User: The target is the conjugal transfer protein TraJ from Erwiniaceae, possibly just one domain of it: MAAVDPIVYAQLCKYFPALTPKQATNVCFYSIGANNQDISSLLEIAPVTVKKSLESVQKHFNTDSLPELKTVFWAGFTFRQICAKYSINCDELFTSLRTEALISLKPFFPELNKNQMLGAILYSVGFPAAEIAVKGRFSVAQIEQLLAEAMTAMGVASEILLRVLITSRFILDLC

The starting design is a 70-residue minibinder: SSALAEELAALFEKFFQSDGEDSYDLFEEILEVLAKLLEERGGSKSRSSRIFDLFSIFFLLMPAFDREEQ

Predicted structure:
């Protein structure tokens, strides 16, 4: 039986408080390249249990595929490290969506205006457009338009590539 | 260098669209590029420690993969 290190559990729970430790462990393994069978073998749990766990995380983040979930996990994990570096309270942001703190990240996105940047960041870390709309006082259509404008301005053709680009910029700053 | 940054972005693009047996190999390539970027930016204690702390969660999980081969 492979056991996950207790330090790993604590860090995963801290970074993804909405996930159970098991969900966080499974999505972390998937996000570093393990497939369901690899995870099943490593953790000595049934493949169907791994599948169900990942599906629950997909539903939580409203993603349509496991590759999309992987991009959300990496963007969220990396964003939390950026928040720590720039003294942004991630827990408060995720709970209340208070976006004023994100303005300090504008230099990462010279192509974008303020609203485009806020929408792009929040969507990339797993907030669905409907939730952004409610908390940001936008319509869903306005959020979708801001995301389309952000993708055009940043030269990417898909939401997955938008997350890749944002994550890459953050990782390069952390290096 | 900008060459390593471009390589990193290209690897992330491939990695984030992957869902197969090659995904872990791509992740290992990403780690190699990150190691080179850290080396290029000097060996300052705070910079090297920060990037390893950032990805320490992933490094703690990698021995679980290696355990299968033992």
């Amino acid at each position: 039986m492979a056991a996950v290190d207790p330090i790993v559990y604590a860090q995963l729970c801290k970074y993804f408080p909405a996930l159970t430790p098991k969900q966080a462990t499974n999505v972390c393994f998937y996000s570093i390249g393990a497939n369901n069978q690899d995870i099943s073998s490593l953790l000595e749990i049934a493949p169907v249990t791994v599948k169900k766990s990942l599906e629950s995380v997909q539903k939580h983040f409203n993603t349509d595929s496991l590759p999309e979930l992987k991009t959300v996990f990496w963007a969220g994990f990396t964003f939390r490290q950026i928040c720590a570096k720039y003294s942004i309270n991630c827990d408060e942001l995720f709970t209340s969506l208070r976006t004023e703190a994100l303005i300090s990240l504008k230099p990462f996105f010279p192509e974008l205006n303020k609203n485009q940047m806020l929408g792009a960041i929040l969507y990339s870390v797993g907030f669905p457009a409907a939730e952004i709309a409610v908390k940001g006082r936008f319509s869903v259509a306005q959020i979708e338009q801001l995301l389309a404008e952000a993708m055009t301005a940043m030269g990417v053709a898909s939401e997955i590539l938008l997350r890749v680009l944002i994550t890459s910029r953050f990782i390069l700053d952390l290096c | 260098s900008s060459a390593l940054a471009e390589e990193l972005a290209a690897l992330f693009e491939k990695f984030f669209q992957s869902d197969g047996e090659d995904s872990y190999d791509l992740f290992e390539e990403i780690l190699e590029v990150l190691a080179k970027l850290l080396e290029e930016r000097g060996g300052s204690k705070s910079r090297s420690s920060r990037i390893f702390d950032l990805f320490s969660i992933f490094f703690l999980l990698m021995p679980a993969f290696d355990r299968e081969e033992q």

Where does it sit?

Model: Its three helices cover a largely nonpolar surface that includes the target's Phe29, Ile32, Trp74, Phe77, Val164, Ile171 and Leu172. Every structure and binding outcome here is a prediction, with nothing measured.

User: What happens with F16H and R67W in the binder?

Model: Phe16, in helix 1, rests against the target's Lys70, Thr71, Trp74 and Val164, while Arg67, in helix 3, has no lasting contact. The mutant is expected to be a far weaker binder and is dropped. It cannot be placed reliably. Polar histidine may suit that greasy patch poorly, though Trp67 could contribute.

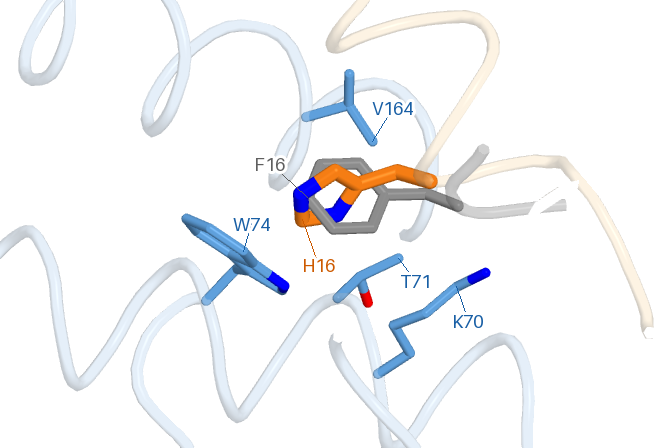
F16H beside target Lys70, Thr71, Trp74 and Val164, with the old side chain gray, the new one orange and target residues blue. Dashes in these pictures mark polar contacts in a single prediction; the text goes by what most predictions agree on, which may be fewer bonds.

User: And F16E with L37K?

Model: Phe16 has those same partners, and Leu37, in helix 2, grazes the target's Leu172. Predicted affinity falls steeply, so the start remains the parent sequence. No dependable pose emerges. Burying a charge is costly, which may count against Glu16, but its effect cannot be separated from that of Lys37.

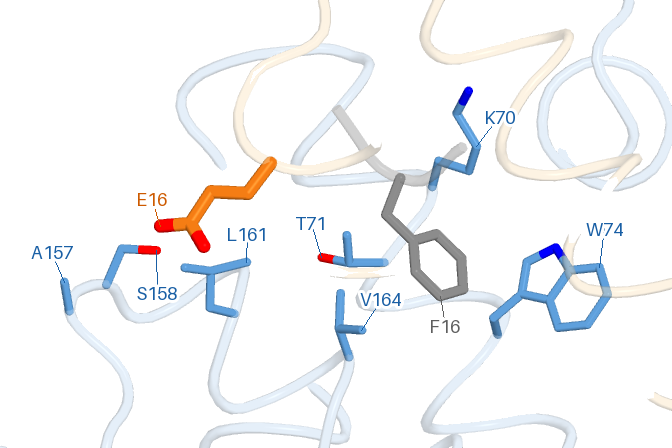
F16E laid onto the earlier pose, near target Lys70, Trp74 and Val164.

User: What about S23R, F27V and I51Y?

Model: In helix 2, Ser23 meets the target's Gly33, and Phe27 its Ile32 and Trp74. Ile51, in helix 3, lies on target Leu174 and Cys175. This mutant is inferior by the score and is set aside. Its position is uncertain, so I can only guess that valine leaves a gap or the two larger residues crowd the interface.

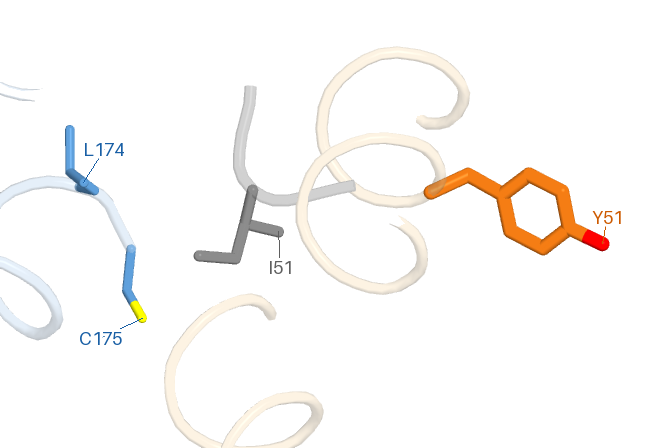
I51Y laid onto the earlier pose, by target Leu174 and Cys175.

User: How do A5K, F16I and L61I fare?

Model: Ala5, in helix 1, touches the target's Leu172, Phe16 covers the patch by target Trp74, and Leu61, in helix 3, meets target Val8, Phe29 and Ile32. The mutant is expected to be a stronger binder and becomes the parent sequence.

Lys5 reaches target Cys175, Ile16 keeps target Trp74 and Val164, and Ile61 keeps target Phe29 and Ile32. The binder's Phe12 also gains target Thr167. No single swap can take the credit, but position 16 seems to need nonpolar character more than a ring.

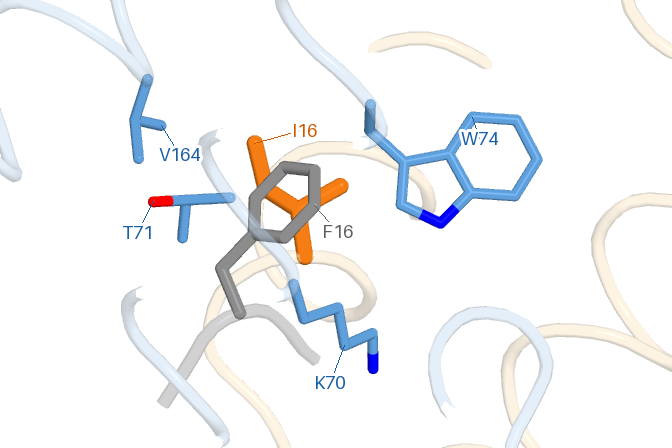
F16I with target Lys70, Thr71, Trp74 and Val164.

User: What do L8F and E69K do?

Model: Leu8, in helix 1, now contacts the target's Ile171 and Cys175, and Glu69, in helix 3, has no regular partner. Predicted affinity rises, and both swaps carry forward. Phe8 spreads over target Ser168, Ile171 and Leu172, while Lys69 forms a salt bridge with target Asp38. The broader nonpolar cover, the charge pairing or both may help.

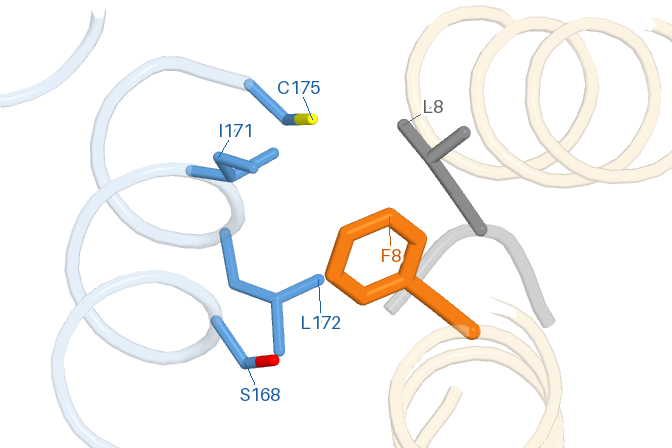
L8F among target Ser168, Ile171, Leu172 and Cys175.

User: Suppose the binder takes F15E, L34M and L37G.

Model: Phe15, in helix 1, nestles against the target's Ile32, Lys70 and Trp74, with a backbone hydrogen bond to that lysine. In helix 2, Leu34 meets target Ile171 and Leu37 skims target Leu172. The mutant is far less likely to bind, by the model, and is discarded. It has no trustworthy pose. Glutamate plausibly spoils the nonpolar packing, and glycine may loosen the helix.

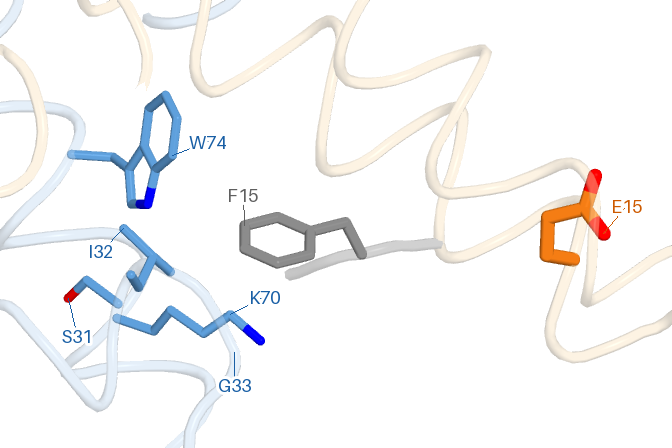
F15E laid onto the earlier pose, near target Ile32, Lys70 and Trp74.

User: And F12W with S49I?

Model: Phe12, in helix 1, sits among the target's Trp74, Val164, Thr167 and Ile171. Ser49, in a loop, hydrogen-bonds to the backbone of target Leu174. By the score the mutant is inferior, so the parent sequence stays.

Trp12 adds target Ser168 and a hydrogen bond to the backbone of target Val164, but Ile49 makes no lasting contact. The binder's Phe15 also loses target Trp74, and its Leu38 loses target Cys175. The larger ring may gain contacts at its neighbors' expense.

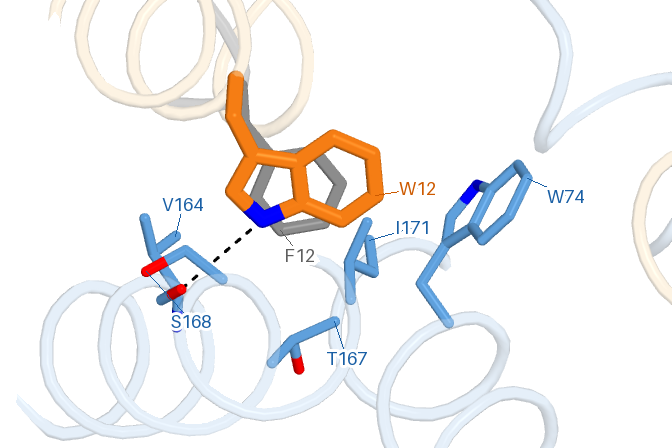
F12W with target Trp74, Val164, Thr167, Ser168 and Ile171.

User: What comes of R50H and F65V?

Model: Both are in helix 3, with Arg50 against the target's Ala84, Lys85 and Leu174, and Phe65 against its Ala34, Asp38 and Leu42. This mutant is more likely to bind, by the model, and becomes the parent sequence.

His50 keeps target Lys85 and Leu174, Val65 settles on target Phe29, and the binder's Glu68 approaches target Asp38 despite their like charges. Less positive charge beside the target's lysine, or an easier fit for valine, might explain the gain. The Ser49 hydrogen bond disappears here too, so it looks dispensable.

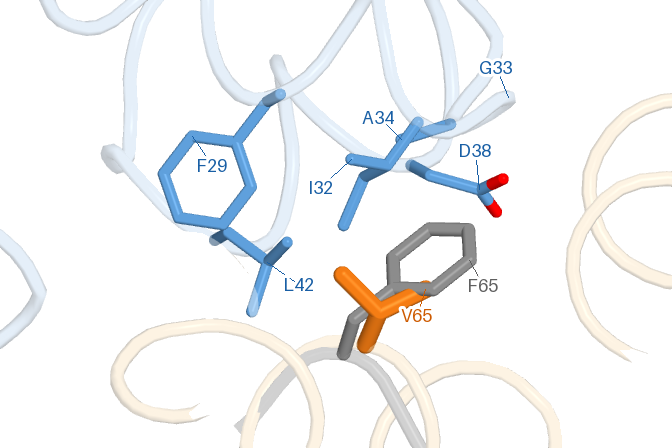
F65V near target Phe29, Ala34, Asp38 and Leu42.

User: How about F15Q, S18G and A64K?

Model: Phe15 lies on the target's Ile32, Lys70 and Trp74, loop residue Ser18 hydrogen-bonds to that lysine, and Ala64, in helix 3, brushes target Leu42. Predicted affinity falls sharply, and none is kept.

Gln15 hydrogen-bonds to target Lys70 and the backbone of target Ile32, but the ring's packing is gone. Gly18 hardly reaches the lysine, and Lys64 finds no partner. As with Glu15, a polar side chain seems a poor substitute, though other swaps accompany both.

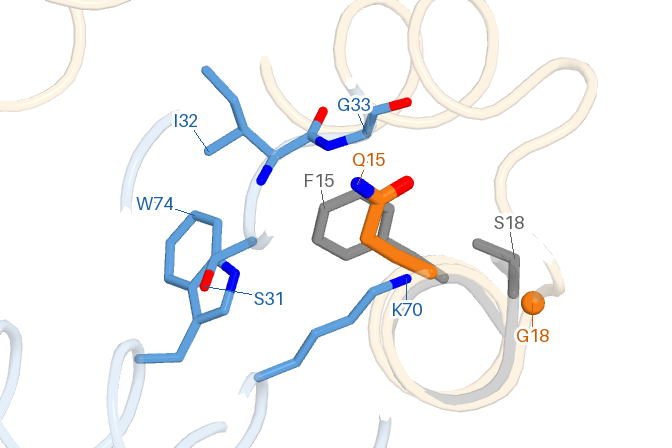
F15Q and S18G near target Ile32, Lys70 and Trp74.

User: What of A9V and A10E?

Model: Neither helix 1 alanine has a consistent target contact. The mutant is expected to be a weaker binder, leaving the parent sequence unchanged. Val9 only grazes target Leu165 and Ser168, and Glu10 stays clear. The contacts do not explain the loss, although valine suits helices less well than alanine.

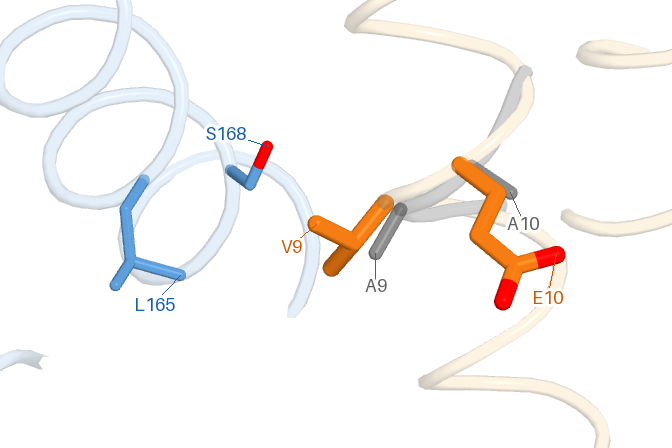
A9V and A10E, with target Leu165 and Ser168.

User: And F8A with Q17R?

Model: Phe8 covers the target's Ser168, Ile171 and Leu172, while Gln17, also in helix 1, lightly touches target Leu161. The mutant is far inferior by the score and is dropped. Ala8 merely brushes target Cys175, Arg17 meets target Val164, and the binder's Phe12 loses that valine. Alanine probably leaves too much nonpolar surface uncovered.

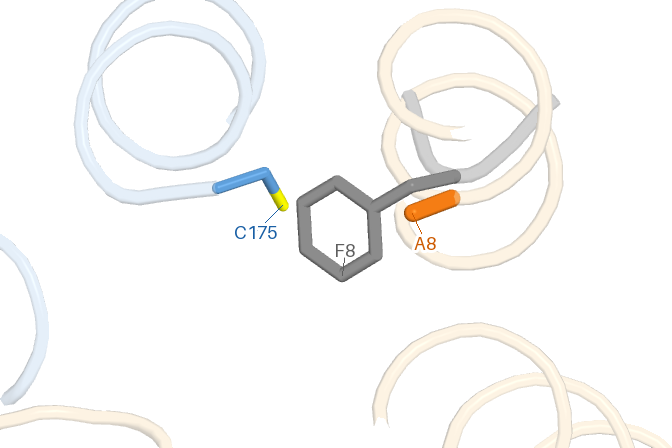
F8A near target Cys175, with the old binder laid onto the new pose.

User: What happens with A10E, E13A and R67K?

Model: Of the three, only Glu13, in helix 1, has regular partners, the target's Leu161 and Val164. Predicted affinity holds about level, and the parent sequence is retained. Ala13 just reaches target Val164, while Glu10 and Lys67 remain unpartnered. These positions appear tolerant, which casts suspicion on Val9 in the earlier pair.

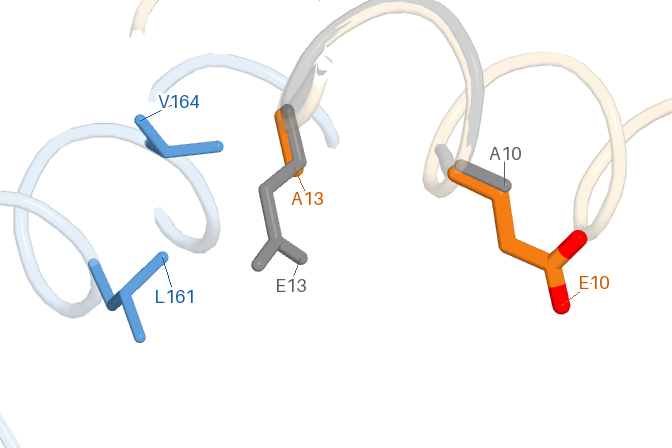
E13A and A10E, with target Leu161 and Val164.

User: How do F12M, I51V and F55L compare?

Model: Phe12 spans the target's Trp74, Val164, Thr167 and Ile171. In helix 3, Ile51 meets target Leu174 and Cys175, and Phe55 meets target Trp74. The model rates this mutant less likely to bind, so it is not kept. Val51 retains its partners and adds a backbone hydrogen bond, but Met12 holds only the tryptophan and Leu55 loses it. Thinner packing there is a likely cause.

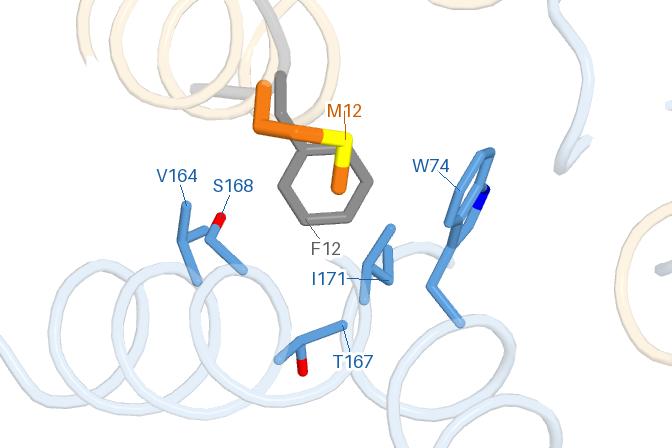
F12M beside target Trp74, Val164, Thr167 and Ile171.

User: What about D53E and I57V?

Model: In helix 3, Asp53 skims the target's Gln81, and Ile57 contacts its Gln11, Leu12 and Phe77. The mutant is about equal by the score, and the parent sequence stands. Glu53 leans more fully on the glutamine and Val57 keeps all three partners, so these conservative swaps seem to change little.

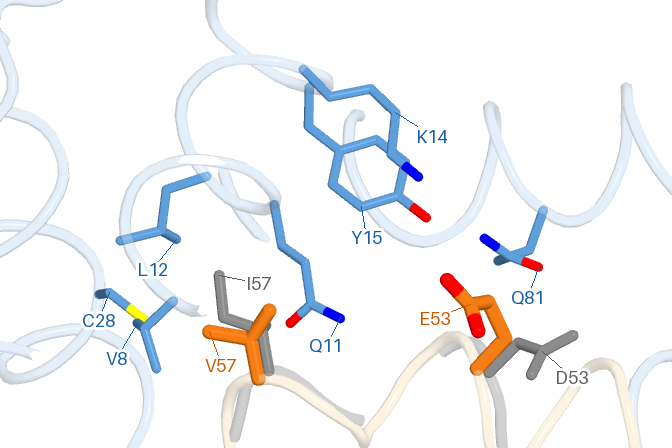
I57V and D53E near target Gln11, Leu12 and Gln81.

User: And F12L with F55Y?

Model: Both phenylalanines press on the target's Trp74, with Phe12 also on its Val164, Thr167 and Ile171. The mutant is expected to be a much weaker binder and is set aside. Leu12 gains target Ser168 but loses the threonine and isoleucine, and Tyr55 has no lasting contact. Phenylalanine may fit position 12 best, although none of its replacements comes alone.

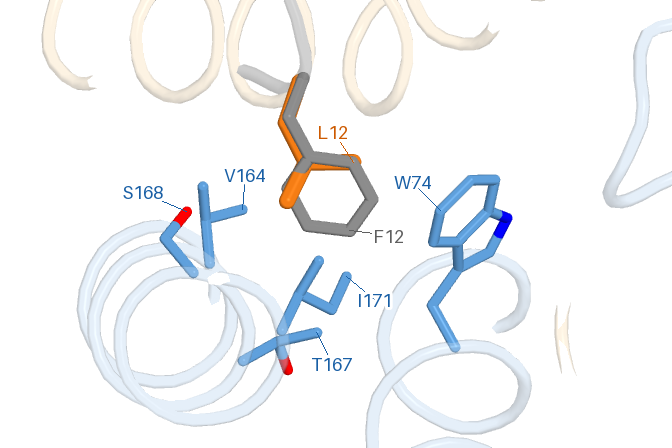
F12L among target Trp74, Val164, Thr167, Ser168 and Ile171.

User: Which design is best overall, and what does this target want?

Model: The best carries A5K, L8F, F16I, R50H, L61I, F65V and E69K. Its modelled interface is confident, and it is expected to be a far stronger binder than the start: SSALKEEFAALFEKFIQSDGEDSYDLFEEILEVLAKLLEERGGSKSRSSHIFDLFSIFFLIMPAVDREKQ

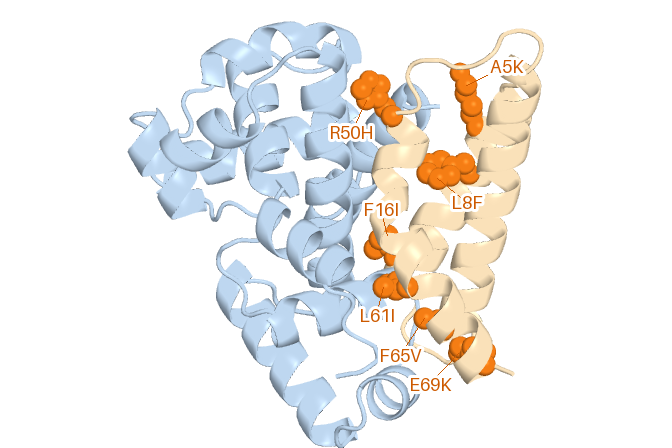
The final complex, with the target pale blue, the binder pale orange and side chains that differ from the start as orange spheres.

The predictions favor nonpolar packing around the target's Trp74, supplied by the binder's Phe12, Phe15, Ile16, Phe27, Phe55 and the unvaried Phe58. They also favor a large nonpolar residue at binder position 8, over target Ile171 and Leu172. Compact, branched side chains suit binder positions 61 and 65, by target Phe29, and Lys69 complements target Asp38 at the edge. Binder positions 10, 13, 53 and 57 appear more forgiving.

Since every swap comes with others, the warnings are inferences: avoid polar or charged residues at binder positions 15 and 16, a tiny one at 8, and trading away Phe12 or the other rings around the target's tryptophan.